Q: The target is a bacterial ribbon-helix-helix CopG domain-containing protein: MSPFDSHHRMVSIKFRADDYLDLKAAAEKVDKPVSNFAREIVLDKIHDRPGTIKNYIKFLDARVASNFKRISEISPVREVEIKVLKGENSIFIGMKKLLKKIL

The starting antibody Fv is: VH: EVQLVESGAEVKKPGASVKVSCKASGYTFTFHPITWVRQAPGQGLEWMGWILANGGLTNYAQRLQGRVTMTTDTSTSTAYMELRSLRSDDTAVYYCAREAYTEENPDNEFLDPWGQGTLVTVSS VL: DIQMTQSPSSLSASVGDRVTITCRASQSIDKQVNWYQQKPGKAPKLLISAASNLQSGVPSRFSGSGSGTDFTLTISSLQPDDFATYYCQQDYKSDATFGQGTKLEIK

A model of the two together, with the target as the first chain:
Amino acid sequence: MSPFDSHHRMVSIKFRADDYLDLKAAAEKVDKPVSNFAREIVLDKIHDRPGTIKNYIKFLDARVASNFKRISEISPVREVEIKVLKGENSIFIGMKKLLKKIL
Amino acid sequence: EVQLVESGAEVKKPGASVKVSCKASGYTFTFHPITWVRQAPGQGLEWMGWILANGGLTNYAQRLQGRVTMTTDTSTSTAYMELRSLRSDDTAVYYCAREAYTEENPDNEFLDPWGQGTLVTVSS
Amino acid sequence: DIQMTQSPSSLSASVGDRVTITCRASQSIDKQVNWYQQKPGKAPKLLISAASNLQSGVPSRFSGSGSGTDFTLTISSLQPDDFATYYCQQDYKSDATFGQGTKLEIK
Repeated sequence: MSPFDSHHRMVSIKFRADDYLDLKAAAEKVDKPVSNFAREIVLDKIHDRPGTIKNYIKFLDARVASNFKRISEISPVREVEIKVLKGENSIFIGMKKLLKKIL
Repeated sequence: EVQLVESGAEVKKPGASVKVSCKASGYTFTFHPITWVRQAPGQGLEWMGWILANGGLTNYAQRLQGRVTMTTDTSTSTAYMELRSLRSDDTAVYYCAREAYTEENPDNEFLDPWGQGTLVTVSS
Repeated sequence: DIQMTQSPSSLSASVGDRVTITCRASQSIDKQVNWYQQKPGKAPKLLISAASNLQSGVPSRFSGSGSGTDFTLTISSLQPDDFATYYCQQDYKSDATFGQGTKLEIK
């Protein structure tokens, strides 16, 4: 097994213990290995990708707006369908809060 | 009518802990985050953190990290904020507020309504 | 972190005056600013969302404007009920940062 690949290089980074625990906790909240989570953050910063995060936010906003449009089109007596659409929107809002945390 | 009702005023000694409750009614509790904000006497509003009522994910102000814990009980539609290792400068009114949005601007999130506030006094 | 700076910190005005309170963000935040009114001993009350959207039940003499970094709250003709402290708050990031407040007092 080659120690390096033509497309990959290793970088070693030291963290203070407190900072490492914070990084690990954040990675665990999104079910990712610490190294993968850290790499994604570094690459986003290097590539100046706040526009990418904003595009995901716009996608979530469009889904929320679509659900509101659907709610406005169906009879108010369809309470179960309305609750499902509103519940879906609450999930999208939660995802958006996570994205806004790192924006 | 959407309402948030907080627990009563508390008097604590330095080093103690306080747990403030916030009972929500008039909406689906798990659909909206709860934000906690405090206000020391004569001072402005200080954001403390938020909790997603579904799943319990939290985000705390850096200044309070390690001393604050926010939780929810979805069966009673109640949010809790616990502040540990109290100091005299933790004397404040503690507010809970619901995060909401409008259909027209779902990207914009605001705090409405607010609880009535819970005075926590920390004195020797 | 996004800092929200209000100006002025305090203001004296008379009934009937036009009042303008400003809020400056430390970075561009589109229109993601909310305005709150707080009277002594009471919880804050939402007045305006998304920089300019007047909340239901708020008198039409209140208006908001701005985009980017500079935002204003305007009261077109001040009433006795309007003497309070006003706060701006950003929701561009999920850390809900508030301005330091502007206290509006009767002259």

How does it sit?

A: It lies against the target's lysine-rich helices. With each chain numbered sequentially, heavy-chain Trp50 and Glu99 meet target Lys97, heavy-chain Tyr101 touches target Phe68 and Ile93, and the light chain reaches target Lys54 and Lys100. All structures and outcomes here come from computation, not experiment.

Q: How does a design with heavy-chain Phe31→Tyr and Tyr101→His plus light-chain Tyr92→Ser rank against the start?

A: Below it, by prediction. The original rings touch target Ser90, Phe68 and Lys54, respectively, among others. The variant cannot be placed reliably, so the cause is unclear.

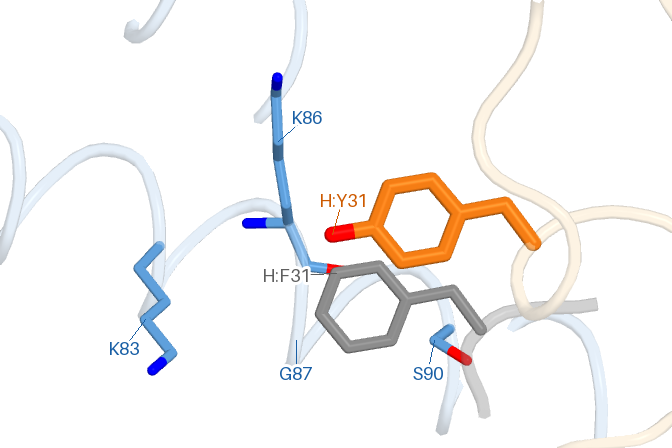
Heavy-chain Phe31→Tyr near target Lys86 and Ser90, with the old side chain gray, the new orange and target residues blue. Dashes in these pictures mark polar contacts in a single prediction; the description keeps to bonds found in a majority of the models.

Q: With heavy-chain Phe31→Pro alone, is binding stronger or weaker?

A: Predicted stronger, making this the running best. Phenylalanine lies against target Lys86, Gly87 and Ser90; proline meets Phe68, Asn89, Ser90 and Ile93. Its compact ring probably fits this partly hydrophobic patch better.

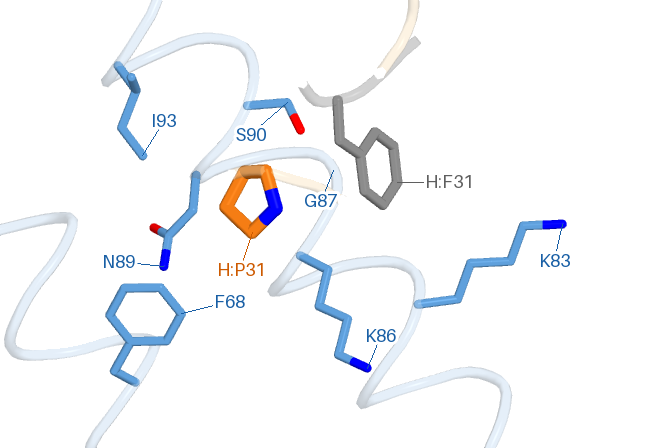
Heavy-chain Phe31→Pro near target Phe68, Ser90 and Ile93.

Q: Would light-chain Asp91→Gly be a step backward?

A: More like standing still, in the prediction, so aspartate stays. The hydrogen bond to target Lys100 uses the binder's backbone, which glycine also supplies.

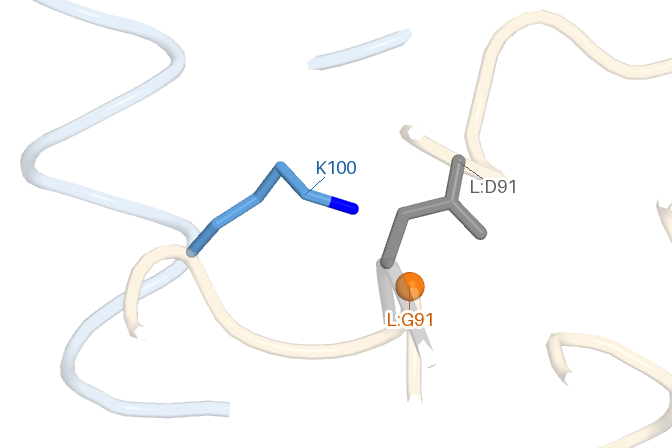
Light-chain Asp91→Gly beside target Lys100.

Q: Where do heavy-chain Trp50→Asn, Leu52→Phe and Asp107→Glu rank together?

A: Far below the running best, as modelled. Tryptophan's broad contact with target Lys97 is given up, a larger ring replaces the leucine beside target Gly94, and position 107 stays acidic. No dependable pose emerges to separate these effects.

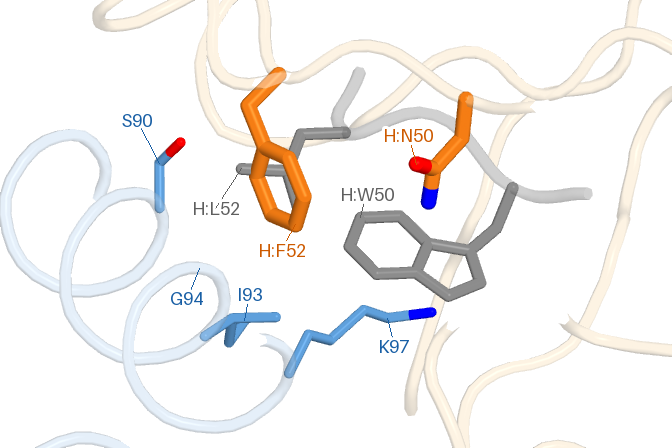
Heavy-chain Leu52→Phe and Trp50→Asn near target Gly94 and Lys97.

Q: Stronger or weaker with heavy-chain Leu52→Val, Leu57→Ile and Asp107→Met?

A: Predicted stronger, and all three carry forward. Valine shifts from target Gly94 to Ser90 and Ile93, while isoleucine keeps leucine's contacts. Methionine removes a negative charge near target Asp61 and lies against target Lys54, Ile57 and Lys100. Less repulsion plausibly helps, though no replacement is isolated.

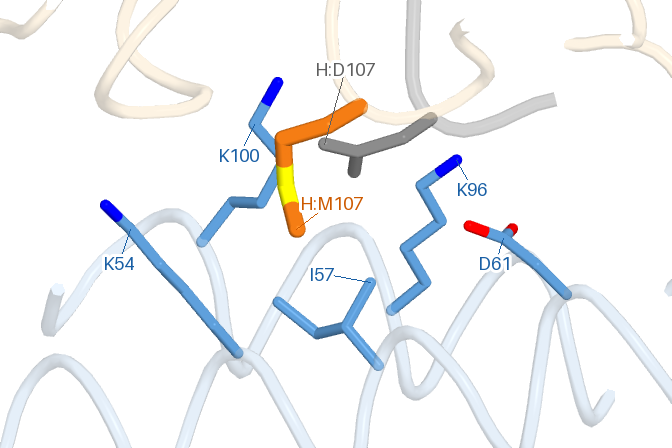
Heavy-chain Asp107→Met among target Lys54, Ile57, Asp61 and Lys100.

Q: Is heavy-chain Thr30→Ile a setback?

A: No, predicted binding holds about steady, and threonine stays. Both touch target Lys86, so the added hydrophobicity apparently buys little.

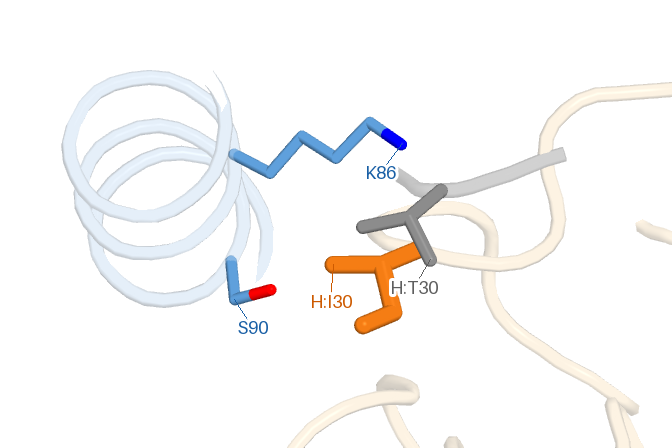
Heavy-chain Thr30→Ile near target Lys86 and Ser90.

Q: How does light-chain Asp95→Glu rank?

A: Level with the running best in the prediction, and it is not kept. Aspartate only grazes target Lys101, and the longer glutamate finds no lasting partner.

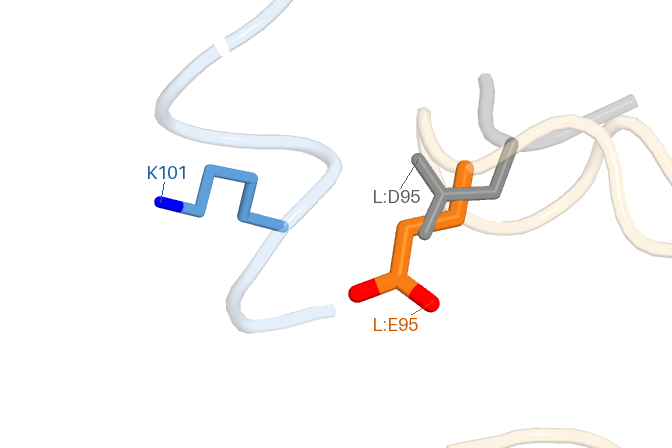
Light-chain Asp95→Glu near target Lys101.

Q: Do heavy-chain Thr30→Leu, Tyr101→Leu and Met107→Gln strengthen or weaken binding?

A: They are predicted to weaken it. Leu101 gains target Phe68 and Ile93, but Leu30 only brushes target Lys86, and polar Gln107 loses methionine's packing and backbone hydrogen bond. Those losses may outweigh the gain.

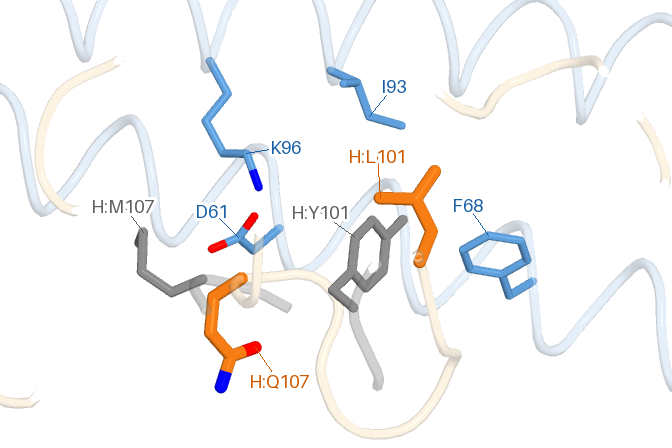
Heavy-chain Met107→Gln and Tyr101→Leu near target Asp61, Phe68 and Ile93, with the old binder laid onto the new pose.

Q: Would heavy-chain Pro106→Ala be a step backward?

A: Yes, predicted binding worsens. Alanine keeps the contact with target Asp61 and the backbone hydrogen bond to target Lys96, but heavy-chain Pro31 loses target Ser90 and Ile93. Proline's rigidity may hold the loop, and so the wider interface, in position.

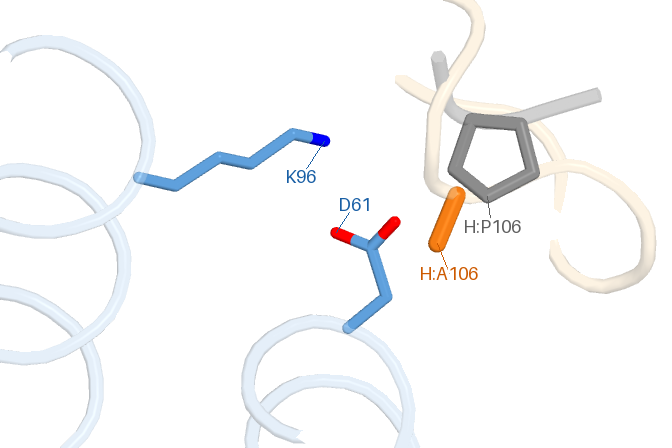
Heavy-chain Pro106→Ala beside target Asp61 and Lys96.

Q: Where does a design with heavy-chain Val52→His, Asn59→Glu and Pro106→Arg fall?

A: Far below the running best, by prediction. Histidine adds hydrogen bonds to the target backbone at Ser90 and Gly94, and arginine reaches target Ala65. However, glutamate loses asparagine's hydrogen bond to target Lys101, and heavy-chain Pro31 loses target Asn89 and Ser90. The bulkier side chains may unseat their neighbours.

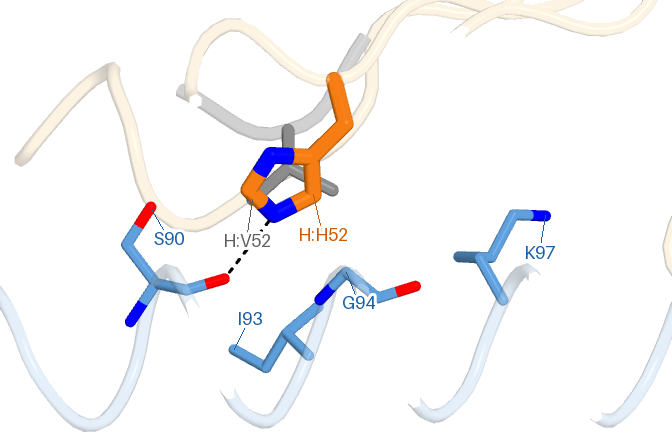
Heavy-chain Val52→His near target Ser90, Ile93 and Gly94.

Q: Stronger or weaker with heavy-chain Trp50→Tyr plus light-chain Asp91→Gln and Lys93→Tyr?

A: Much weaker, as computed. Tyr50 still meets target Lys97, Gln91 keeps its backbone bond, and Tyr93 settles against target Leu103. These contacts don't explain the drop, although heavy-chain Pro31 slips off target Phe68 and Ile93.

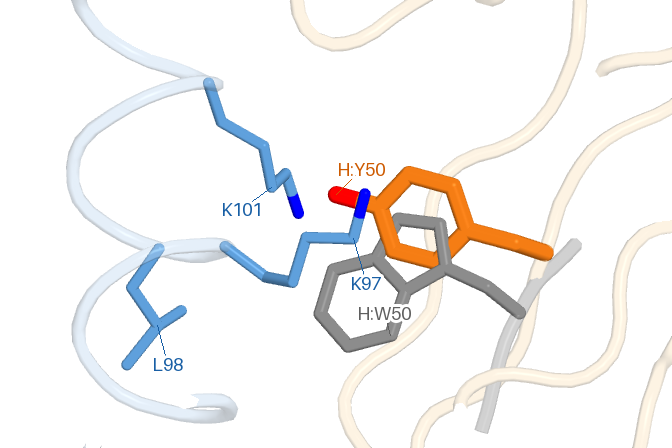
Heavy-chain Trp50→Tyr near target Lys97, Leu98 and Lys101.

Q: Do heavy-chain Glu109→Thr with light-chain Asp30→Glu and Tyr92→Phe set the binder back?

A: Yes, predicted binding worsens sharply. Both light-chain replacements preserve their contacts, but short, neutral threonine forfeits salt bridges to target Lys96, Lys97 and Lys100. That is the likeliest cause.

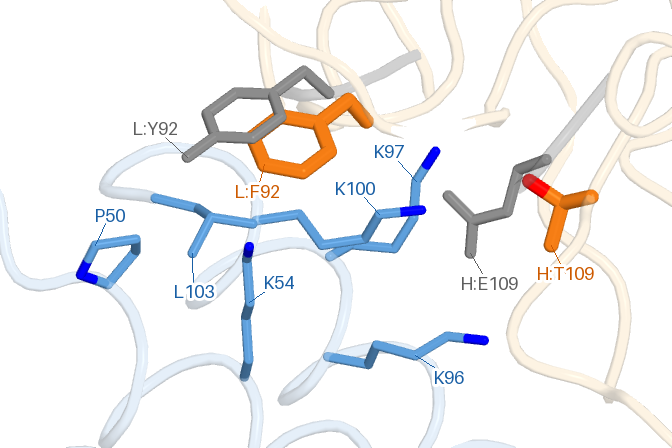
Light-chain Tyr92→Phe and heavy-chain Glu109→Thr near target Lys54, Lys96, Lys97 and Lys100.

Q: How do heavy-chain Ile57→Tyr and Glu99→Pro with light-chain Tyr92→Trp rank?

A: Far below the running best in the prediction. Tyrosine and tryptophan add contacts with target Ile91 and Pro50, respectively, but proline cannot make glutamate's salt bridge to target Lys97. Extra packing seemingly fails to repay the lost charge pair.

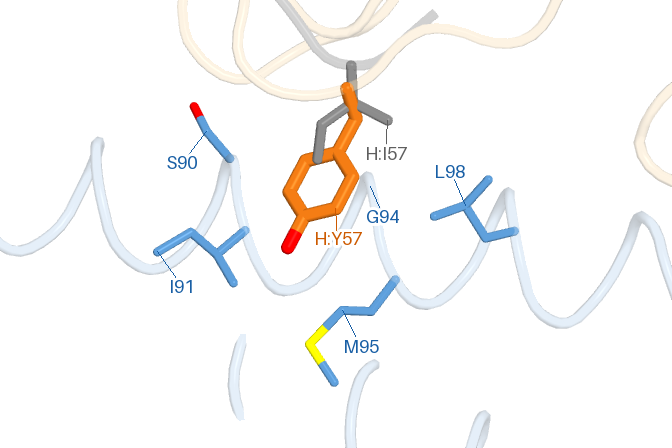
Heavy-chain Ile57→Tyr near target Ile91, Gly94 and Leu98.

Q: Is binding stronger or weaker with heavy-chain Thr28→Arg, Pro31→Phe, Trp50→Glu and Glu109→Asn?

A: Predicted to be much weaker, with no trustworthy pose. Arginine brings positive charge to a position beside target Lys86, phenylalanine undoes an earlier gain, and both the ring on target Lys97 and the acid at 109 disappear. Any could contribute.

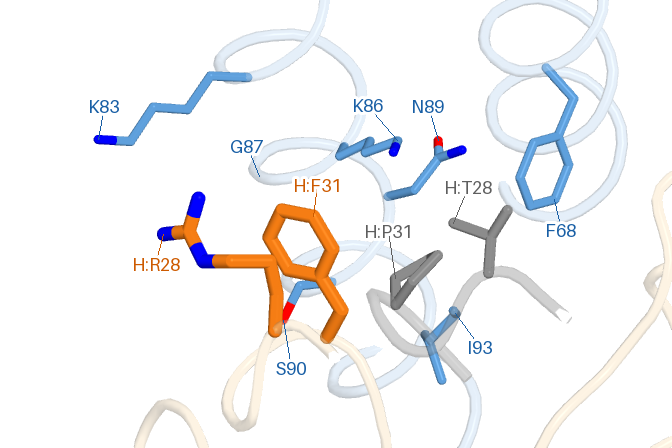
Heavy-chain Pro31→Phe and Thr28→Arg near target Phe68, Lys86 and Ser90.

Q: Would heavy-chain Trp50→Leu, Ala53→Gly and Pro106→Val be a step backward?

A: Yes, a large one, as modelled. Leucine and valine keep their predecessors' partners, but glycine loses the backbone hydrogen bond to target Ser90. Glycine and the loss of proline may also loosen the loops.

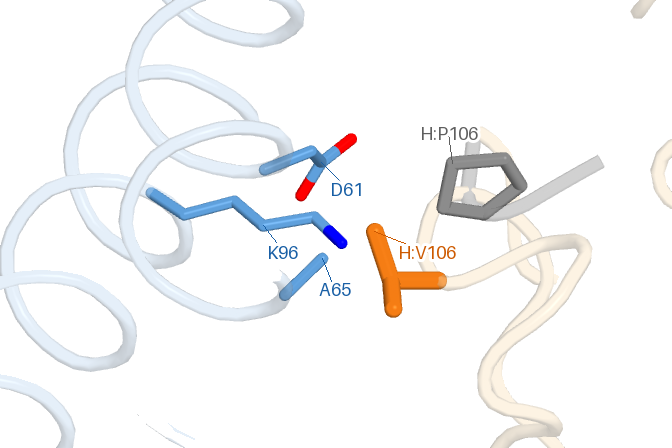
Heavy-chain Pro106→Val near target Asp61, Ala65 and Lys96.

Q: Where do heavy-chain Glu99→Leu and Tyr101→Phe with light-chain Tyr92→Met and Asp95→Phe rank?

A: Far below the running best, by prediction. The new pose is too uncertain to read, but leucine cannot form a salt bridge with target Lys97, and a second acid, near target Lys101, also goes.

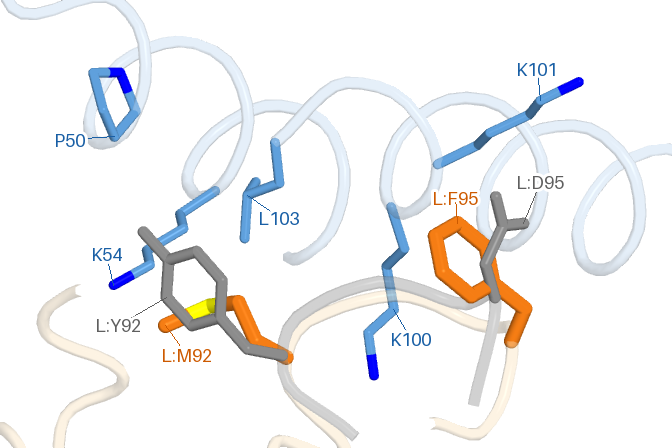
Light-chain Tyr92→Met and Asp95→Phe near target Lys54, Lys101 and Leu103, with the variant laid onto the earlier pose.

Q: Stronger or weaker with heavy-chain Pro31→Leu and Glu103→Gln plus light-chain Lys31→Asp and Ala51→Thr?

A: Predicted stronger, and all four join the running best. Leucine keeps target Phe68 while trading Ile93 for Lys86, and glutamine newly meets Phe68. Neither light-chain position makes steady contact, though swapping lysine for aspartate may suit this positively charged surface. The credit cannot be divided.

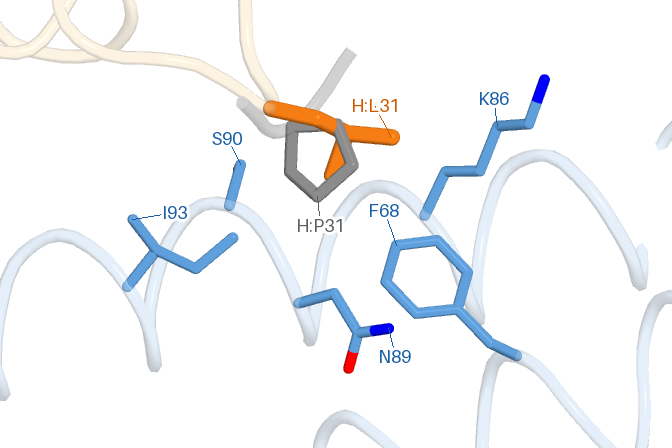
Heavy-chain Pro31→Leu near target Phe68, Lys86 and Ser90.

Q: Is light-chain Asp30→Leu a setback?

A: Yes, predicted binding falls, so aspartate stays. Its salt bridge to target Lys54 gives way to a glancing touch, and heavy-chain Tyr101 and Gln103 lose target Phe68. The charge pair may steady the whole pose.

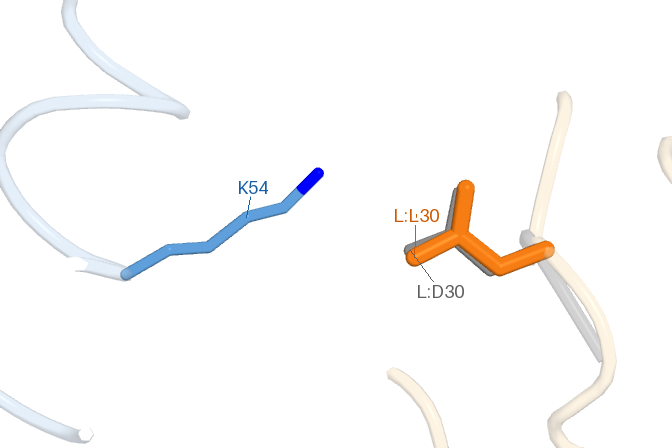
Light-chain Asp30→Leu beside target Lys54, with the old binder laid onto the new pose.

Q: Which design is best overall?

A: The one carrying heavy-chain Leu31, Val52, Ile57, Gln103 and Met107 with light-chain Asp31 and Thr51. It is predicted to bind far better than the start, with a confidently modelled interface: VH: EVQLVESGAEVKKPGASVKVSCKASGYTFTLHPITWVRQAPGQGLEWMGWIVANGGITNYAQRLQGRVTMTTDTSTSTAYMELRSLRSDDTAVYYCAREAYTQENPMNEFLDPWGQGTLVTVSS VL: DIQMTQSPSSLSASVGDRVTITCRASQSIDDQVNWYQQKPGKAPKLLISATSNLQSGVPSRFSGSGSGTDFTLTISSLQPDDFATYYCQQDYKSDATFGQGTKLEIK

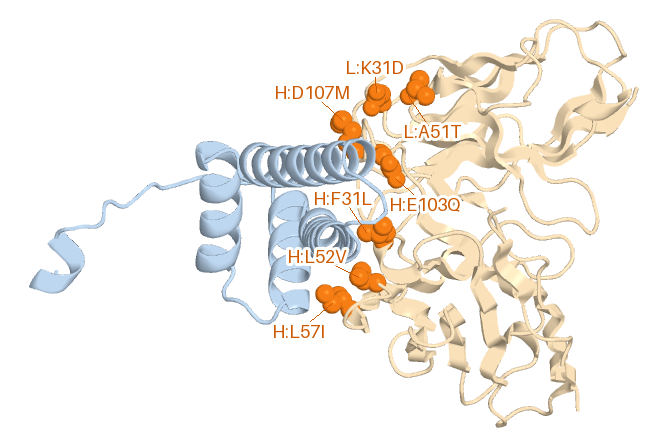
The final complex, with the target pale blue, the binder pale orange and side chains differing from the start as orange spheres.

Q: What does this target want from a binder?

A: The predictions favor acids facing its lysines: heavy-chain Glu99 at Lys97, heavy-chain Glu109 at Lys96 and Lys100, and light-chain Asp30 at Lys54. Only the last is tested alone.

They also favor moderately sized nonpolar side chains: proline or leucine at heavy-chain 31 against target Phe68, and heavy-chain Val52 and Ile57 along target Gly94 to Leu98. Heavy-chain Pro106 seems to support its loop. Heavy-chain Trp50 is worth keeping against target Lys97, although its replacements all come with other changes.

They argue against removing those salt bridges, placing aromatic rings at heavy-chain 31 or 52, and probably keeping an acid at heavy-chain 107, near target Asp61.